Substitutions in an antibody Fv modelled against a DUF3574 domain-containing protein

A lysine, set between an arginine and an alanine, lies midway along a helical stretch of the target, a DUF3574 domain-containing protein from Alphaproteobacteria. All structures were computed, and every statement about binding rests on a prediction of interface quality rather than a measurement.

Target sequence: MRTAQLFFGQNVGGKPGVSAAEFRKFVDEELTPRFPSGLTVLEGGGQWKGDENKLIREASKVVVLVLPNGIDANLKLNAARKAYKARFNQESVLLVTQPACVDF

Starting Fv: VH: EVQLQQPGPVLVKPGASVRMSCKASGYTFTKNIMNWVKQSHGKSLEWIGIIYPKEGTAKYNQKFKGKATLTVDTSSSTAYMELNSLTSEDSAVYYCTRDSYGDDSVSGLDYWGQGTSVTVSS VL: DVVLTQTPLSLPVNIGDQASISCKSTKSLLEADGLDQLDWYLQKPGQSPQLLIYLASNRASGVPDRFSGSGSGTDFTLKISRVEAEDLGVYYCFQDYSKPTFGSGTKLEIK

Here is the predicted structure of the unmutated complex.
């Protein structure tokens, strides 16, 4: 088992643009069907230095999943990230994974 | 079975526009991304852009911004590409191809149209 | 842009030979999920491209098991264990880690 964290940036074209309603629709249509055992959405914010050393800030949603290891789960993660990038014209969706022992 | 049907060869004059179709069947059109790809004679494949049929949003290779326009008609499951201001550099075979993102068991450009050959001739 | 460099550009073979095609990327294509965003396509003479291998090593549906993909990061290889006449054509690697690009192609042809 492993945990996965998906970091969904909320800016479109460098400005805030993904509404709470739009993000909720994305979760309902693209995440829950792929991960029916459940997910947790956390609110976050990212900061980094962009071109010319300019500070950039972006709100983000972090989706936390508990997943089996293997290619099936990896394909679902890949598909969800592609869907977000296409729907909201994003360049990337950060994915972090960690091994986990899980108990229900 | 998934099929992408494209029209046959077209001959057009320089400066004109051409609009070609890609009729999809055998899958849920709005749950997949449609790509367009150019292949000039004797050259490799070039990605033109994508369109997400559910939202109608398109993303273009910078090289083709202003040259190509991608649209969809979801009621007929058809994607369209229009090329404007045609020159001899636009003579090529143009493919539509499905990104398999909506089929979680596979990835990549899994189905391709047969291609539309565009010849720009004076 | 990510550049995919294929070698060789032309690969003459006899039927029954093993064939090996290299694709090298200017940037790592490996994502945090352990998936390399590299695919292989075959374009047979007079046909549109067809997907052979996705995510570096997975065979697409209907692709014979004599085709295998390997590699990770920046270096990838497509192998054909025993070339058949139907395998002739041009092989392309492809990445969509960033703006999608294709390799220059490798023509597999009879000696």
């Amino acid at each position: 088992m492993r945990t996965a964290q998906l970091f969904f940036g909320q800016n479109v074209g460098g400005k805030p643009g993904v509404s709470a309603a739009e993000f909720r629709k994305f979760v309902d249509e693209e995440l829950t069907p792929r991960f029916p055992s459940g997910l947790t959405v956390l609110e976050g914010g990212g900061q980094w230095k962009g071109d010319e050393n300019k500070l950039i800030r972006e709100a983000s949603k972090v989706v936390v999943l508990v997943l089996p290891n293997g290619i099936d789960a990896n394909l679902k993660l890949n598909a969800a990230r592609k869907a977000y990038k296409a729907r909201f014209n994003q360049e990337s969706v950060l994915l972090v994974t960690q091994p986990a022992c899980v108990d229900f | 079975e998934v099929q992408l049907q494209q029209p046959g060869p077209v001959l057009v004059k320089p400066g004109a526009s051409v609009r070609m179709s890609c009729k999809a069947s055998g899958y849920t059109f709005t749950k997949n991304i449609m790509n367009w790809v150019k292949q000039s004679h004797g050259k490799s494949l070039e990605w033109i852009g994508i369109i997400y049929p559910k939202e109608g949003t398109a993303k273009y290779n910078q090289k083709f911004k202003g040259k190509a326009t991608l649209t969809v008609d979801t009621s007929s499951s058809t994607a369209y590409m229009e090329l404007n201001s045609l020159t001899s550099e636009d003579s090529a075979v143009y493919y539509c191809t499905r990104d398999s993102y909506g089929d979680d068991s596979v990835s990549g450009l899994d189905y391709w149209g047969q291609g539309t050959s565009v010849t720009v001739s004076s | 842009d990510v550049v995919l460099t294929q070698t060789p550009l032309s690969l003459p073979v006899n039927i029954g030979d093993q064939a090996s095609i290299s694709c090298k990327s200017t940037k790592s294509l490996l994502e945090a999920d352990g998936l390399d965003q590299l695919d292989w396509y075959l374009q047979k003479p007079g046909q549109s491209p067809q997907l052979l291998i996705y995510l570096a090593s997975n065979r697409a549906s209907g692709v014979p098991d004599r085709f295998s993909g390997s590699g990770s990061g920046t270096d990838f290889t497509l192998k054909i264990s025993r070339v058949e006449a139907e395998d002739l054509g041009v092989y392309y690697c492809f990445q969509d880690y960033s703006k999608p690009t294709f390799g220059s192609g490798t023509k597999l042809e009879i000696k």

HC and LC mark the antibody's heavy and light chains, each numbered sequentially; residues without a chain label belong to the target. Each mutant was built from and compared with the baseline, the best design up to that point.

HC Tyr52→Arg + HC Ser105→Thr + HC Gly108→Val, in CDR-H2 and CDR-H3, was predicted to bind more weakly than the starting Fv. Neither design could be placed reliably on the target, so contacts offered no explanation.

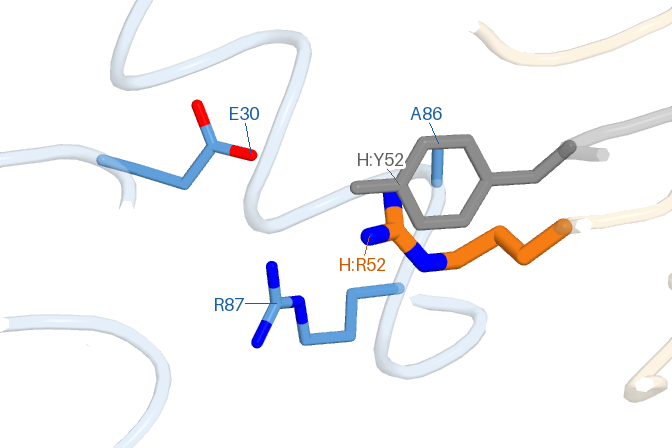
HC Tyr52→Arg with Glu30, Ala86 and Arg87, showing the old side chain in gray, the new in orange and target residues in blue. Only one of the repeated predictions is pictured each time, with dashes for its possible hydrogen bonds; the discussion ignores those that don't recur across predictions.

HC Thr57→Asn + HC Tyr101→Ser + HC Val106→Met was predicted to bind much more tightly and became the baseline. A well-defined complex emerged: HC Asn57 hydrogen-bonded to the Arg87 backbone, HC Ser101 rested against Ala79, and HC Met106 grazed Leu75. The small serine may have let CDR-H3 approach the helix, although no substitution was tested alone.

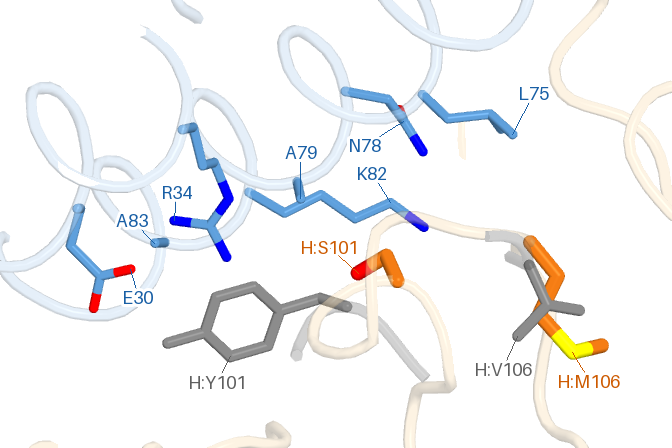
HC Tyr101→Ser + HC Val106→Met with target residues including Leu75, Ala79 and Lys82.

HC Ser107→Asp left predicted binding essentially unchanged and was not kept. The aspartate preserved the hydrogen bond to Asn78 and added a salt bridge to Lys82. That lysine already had acidic partners, so another may have barely repaid the cost of shedding its water.

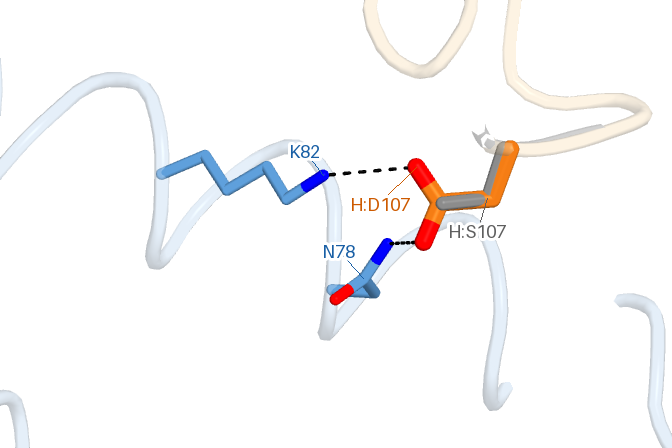
HC Ser107→Asp with Asn78 and Lys82.

For HC Asn57→Gln + HC Asp104→Gln + LC Asp33→Leu, the prediction was much weaker binding. HC Gln57 lost the bond to the Arg87 backbone, and neutral HC Gln104 lost the salt bridge to Arg34. In CDR-L1, LC Leu33 added packing against Leu77 but lacked the backbone hydrogen bond to Asn74. The polar losses probably outweighed the new packing.

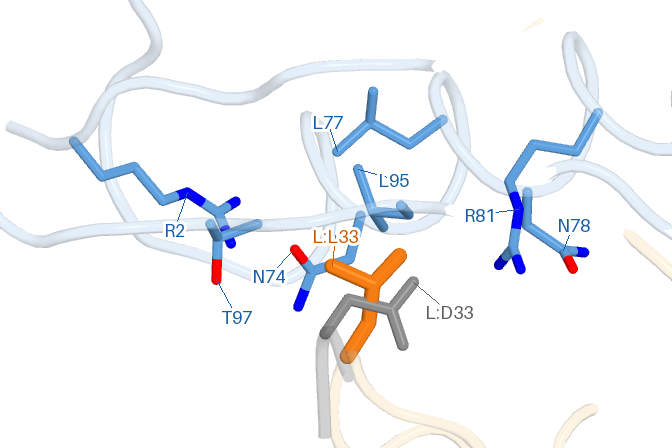
LC Asp33→Leu with target residues including Asn74, Leu77 and Leu95.

HC Tyr52→Phe + HC Asn57→Val + LC Leu35→Tyr was also predicted to bind far more weakly. Without a hydroxyl, HC Phe52 could not hydrogen-bond to Glu30, and it kept its packing only against Ala86. HC Val57 made no bond to Arg87. LC Tyr35 reached the Ile71 backbone, apparently too little compensation.

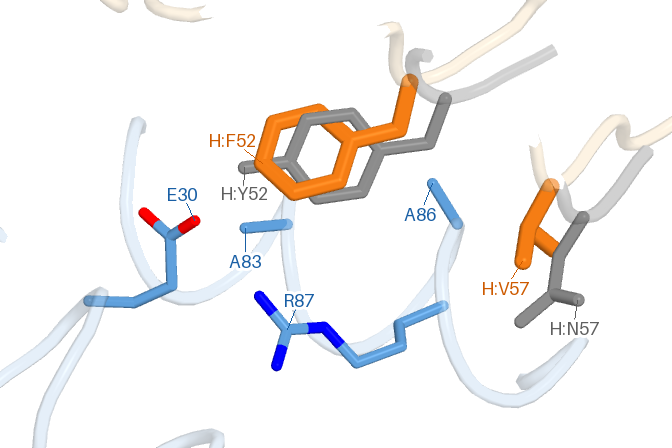
HC Tyr52→Phe + HC Asn57→Val with Glu30, Ala83, Ala86 and Arg87.

With HC Tyr52→Lys + LC Asp33→Ile + LC Asp96→Glu, the Fv was expected to bind more weakly. HC Lys52 formed a salt bridge with Glu30 but sat near Arg87, a plausible source of repulsion, and HC Lys54 lost its own bridge to Glu30. LC Ile33 gave up the bond to Asn74, while LC Glu96 maintained the bridge to Lys82.

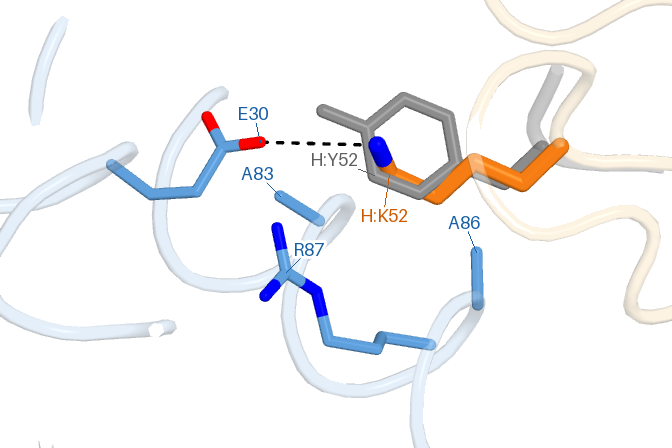
HC Tyr52→Lys with Glu30, Ala83, Ala86 and Arg87.

HC Ile33→Val + HC Asn57→Phe + HC Asp104→Glu was predicted to bind much more weakly. No reliable complex was obtained. The original residues had engaged Lys82 and Ala86, the Arg87 backbone, and Arg34 and Lys76, respectively; which disturbance mattered remained unclear.

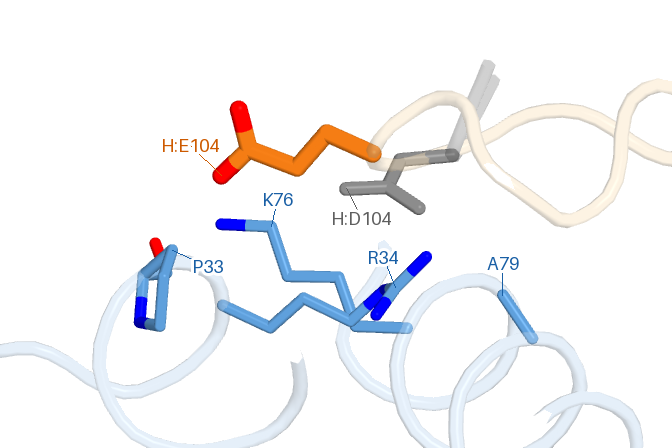
HC Asp104→Glu with Pro33, Arg34, Lys76 and Ala79.

Weaker binding was computed for HC Glu55→Gln + HC Asn57→Asp + LC Ala32→Val. HC Gln55 traded salt bridges with Lys25 and Arg87 for hydrogen bonds to Arg87, and LC Val32 still lay against Leu95. HC Asp57 lost the bond to the Arg87 backbone, perhaps because a carboxylate, unlike an amide, cannot donate one.

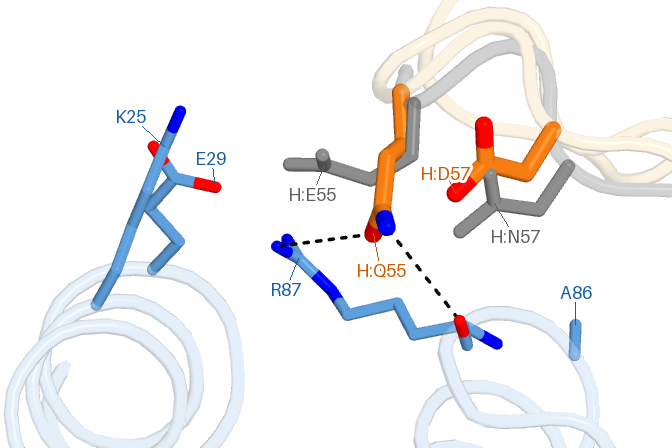
HC Glu55→Gln + HC Asn57→Asp with Lys25, Glu29, Ala86 and Arg87.

HC Ile33→Leu, in CDR-H1, was predicted to bind more tightly and was carried forward. Both isomers packed against Lys82 and Ala86, but HC Ser107 now hydrogen-bonded to Lys82, and HC Lys54 no longer lay close to the like-charged Arg87. Leucine's different branching presumably fitted the helix better and let nearby residues settle.

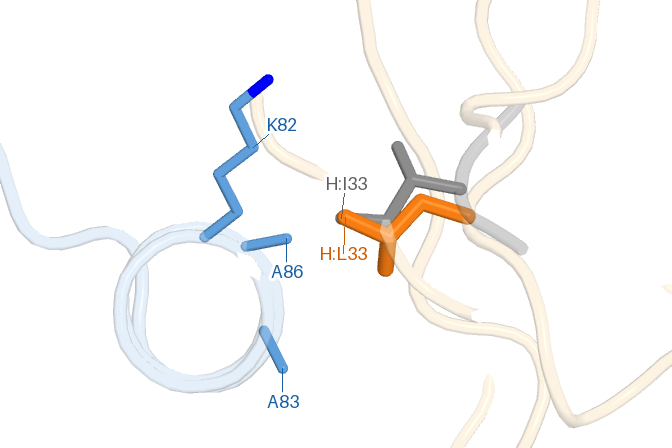
HC Ile33→Leu with Lys82, Ala83 and Ala86.

Predicted binding was far weaker for HC Asp99→Thr + HC Asp104→Thr + LC Asp96→Ala. These substitutions removed the carboxylates that had paired with Lys82 (HC Asp99 and LC Asp96) and Arg34 (HC Asp104). The mutant had no dependable placement, suggesting that these salt bridges collectively anchored the Fv.

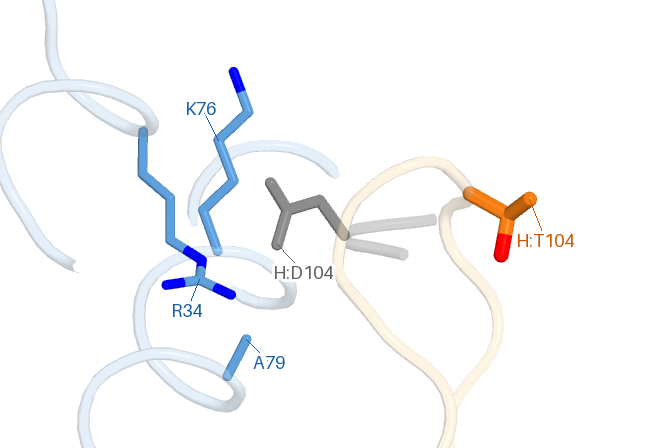
HC Asp104→Thr, laid onto the earlier design's pose, with Arg34, Lys76 and Ala79.

HC Ser101→Trp + LC Gln37→Asn + LC Asn58→Gln was likewise predicted to bind much more weakly. Its position on the target was unresolved. Tryptophan may have been too bulky beside Ala79, echoing the starting tyrosine, and LC Asn37 may have been too short to preserve the hydrogen bond to Asn78. LC Asn58 had only brushed Ile71.

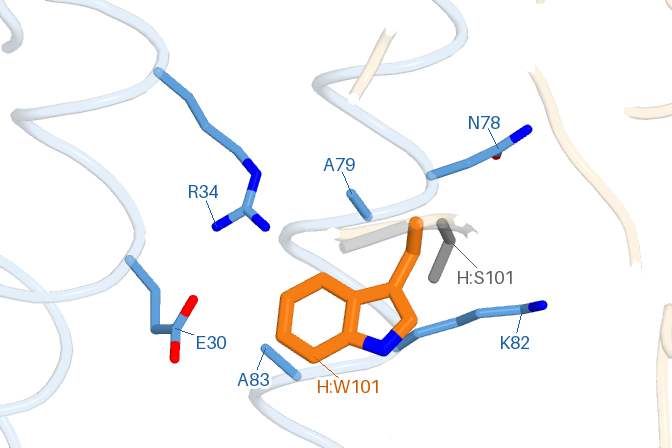
HC Ser101→Trp with target residues including Arg34, Ala79 and Lys82.

HC Glu55→Leu + HC Ser105→Thr + LC Asp36→Met was predicted to bind more tightly, and all were retained in the baseline. HC Leu55 still packed against Arg87, giving up the Lys25 salt bridge but escaping the like charge of Glu29. Charge relief may have helped, although the earlier HC Gln55 mutant was also neutral there and had fared worse. HC residue 105 only skimmed Leu75 and LC residue 36 made no lasting contact, before or after, so the source of the gain was uncertain.

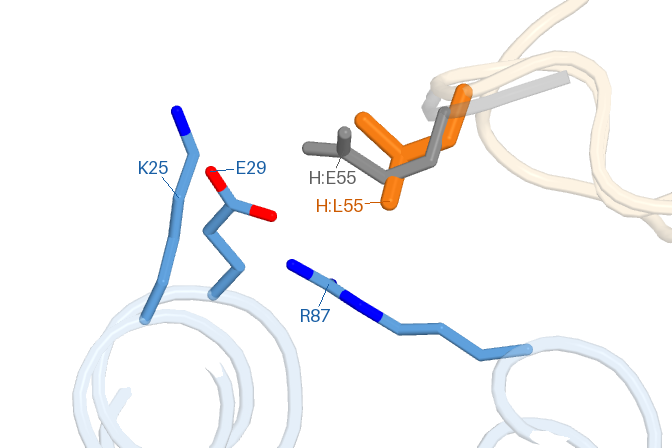
HC Glu55→Leu with Lys25, Glu29 and Arg87.

The prediction for HC Asp104→Glu + LC Asp33→Tyr + LC Leu35→Ile was much weaker binding. HC Glu104 preserved the Arg34 salt bridge, hinting that the problem lay in CDR-L1. There LC Tyr33 bonded to Arg81 but left Asn74, and LC Ile35 lost contact with Asn78. The bond from HC Ser107 to Lys82 also disappeared.

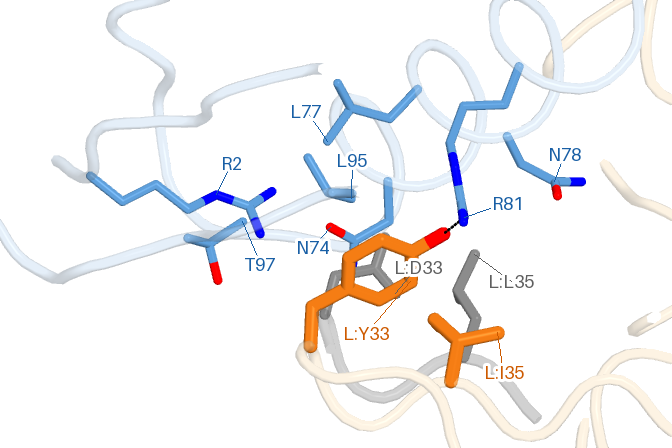
LC Asp33→Tyr + LC Leu35→Ile with target residues including Asn74, Asn78 and Arg81.

HC Asp104→Thr + LC Glu31→Leu + LC Asn58→Lys was expected to bind far more weakly. HC Thr104 and LC Leu31 forfeited salt bridges to Arg34 and Arg81, respectively. LC Lys58 packed against Ile71, evidently a poor exchange for those charge pairs.

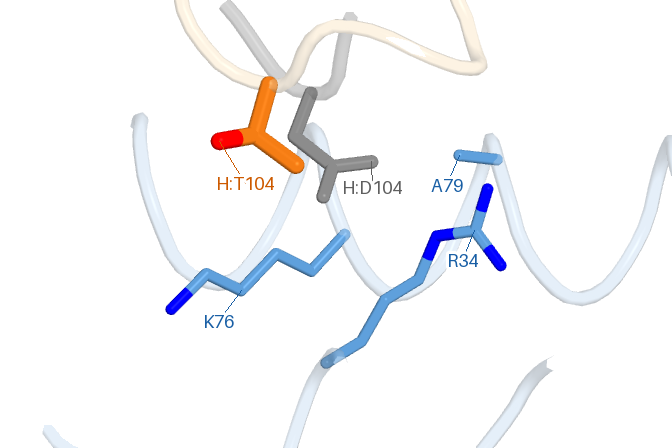
HC Asp104→Thr with Arg34, Lys76 and Ala79.

HC Ser101→Asp + HC Asp104→Asn + LC Leu35→Ala was predicted to bind more weakly. HC Asp101 stayed against Ala79 and gained a backbone hydrogen bond to Arg34, but HC Asn104 reduced the Arg34 salt bridge to a hydrogen bond. LC Ala35, probably too short, lost the packing against Asn74 and Asn78.

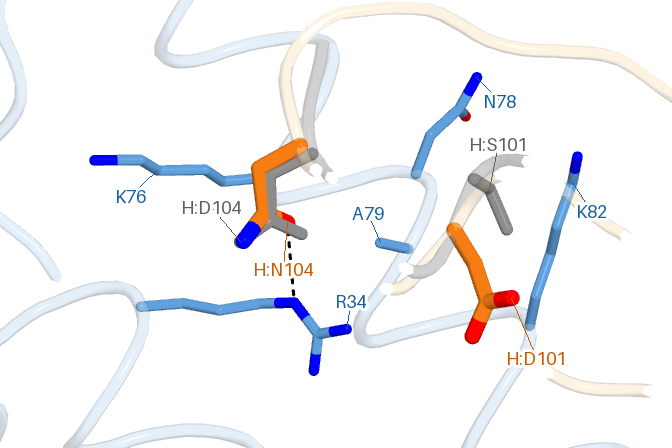
HC Ser101→Asp + HC Asp104→Asn with target residues including Arg34, Lys76 and Ala79.

For HC Asp99→Glu + LC Ala32→Leu + LC Leu55→Tyr, much weaker binding was predicted. HC Glu99 kept the Lys82 salt bridge, LC Leu32 packed against Leu95, and LC Tyr55 engaged Leu75 and Asn78. However, packing was lost between HC Ser101 and Ala79, HC Asp104 and Arg34, and HC Lys59 and Asn89, suggesting that the larger side chains had shifted the Fv.

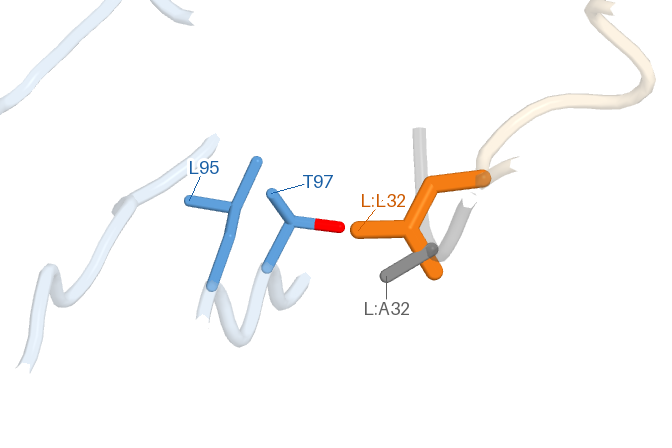
LC Ala32→Leu with Leu95 and Thr97.

The best design, predicted to bind much more tightly than the starting Fv, carried HC Ile33→Leu + HC Glu55→Leu + HC Thr57→Asn + HC Tyr101→Ser + HC Ser105→Thr + HC Val106→Met + LC Asp36→Met.

Final Fv: VH: EVQLQQPGPVLVKPGASVRMSCKASGYTFTKNLMNWVKQSHGKSLEWIGIIYPKLGNAKYNQKFKGKATLTVDTSSSTAYMELNSLTSEDSAVYYCTRDSSGDDTMSGLDYWGQGTSVTVSS VL: DVVLTQTPLSLPVNIGDQASISCKSTKSLLEADGLMQLDWYLQKPGQSPQLLIYLASNRASGVPDRFSGSGSGTDFTLKISRVEAEDLGVYYCFQDYSKPTFGSGTKLEIK

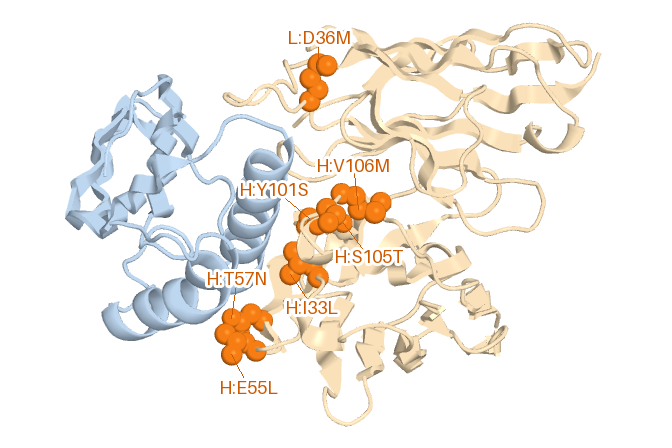
The final complex, with the target in pale blue, the Fv in pale orange and side chains differing from the start as orange spheres.

Overall, the predictions favored acidic partners for the target's basic residues: HC Asp99 and LC Asp96 for Lys82, HC Asp104 for Arg34, and LC Glu31 for Arg81. Along the helix they favored leucine at HC 33 against Lys82 and Ala86, and a small residue at HC 101 over Ala79. Around Glu30 and Arg87, the preferred set was the ring and hydroxyl of HC Tyr52, the short amide of HC Asn57 and nonpolar HC Leu55, with HC Lys59 pairing with Glu91. LC Asp33, LC Leu35, LC Gln37 and HC Ser107 supplied the packing and hydrogen bonds at Asn74 and Asn78.

The predictions argued against neutralizing the anchoring acids, placing a positive charge at HC 52 or a large ring at HC 101, and trading established polar bonds for bulk; an extra acid at Lys82 brought no benefit. Because most substitutions were made in groups, these preferences were largely inferred, and only the leucine at HC 33 was shown to improve predicted binding on its own.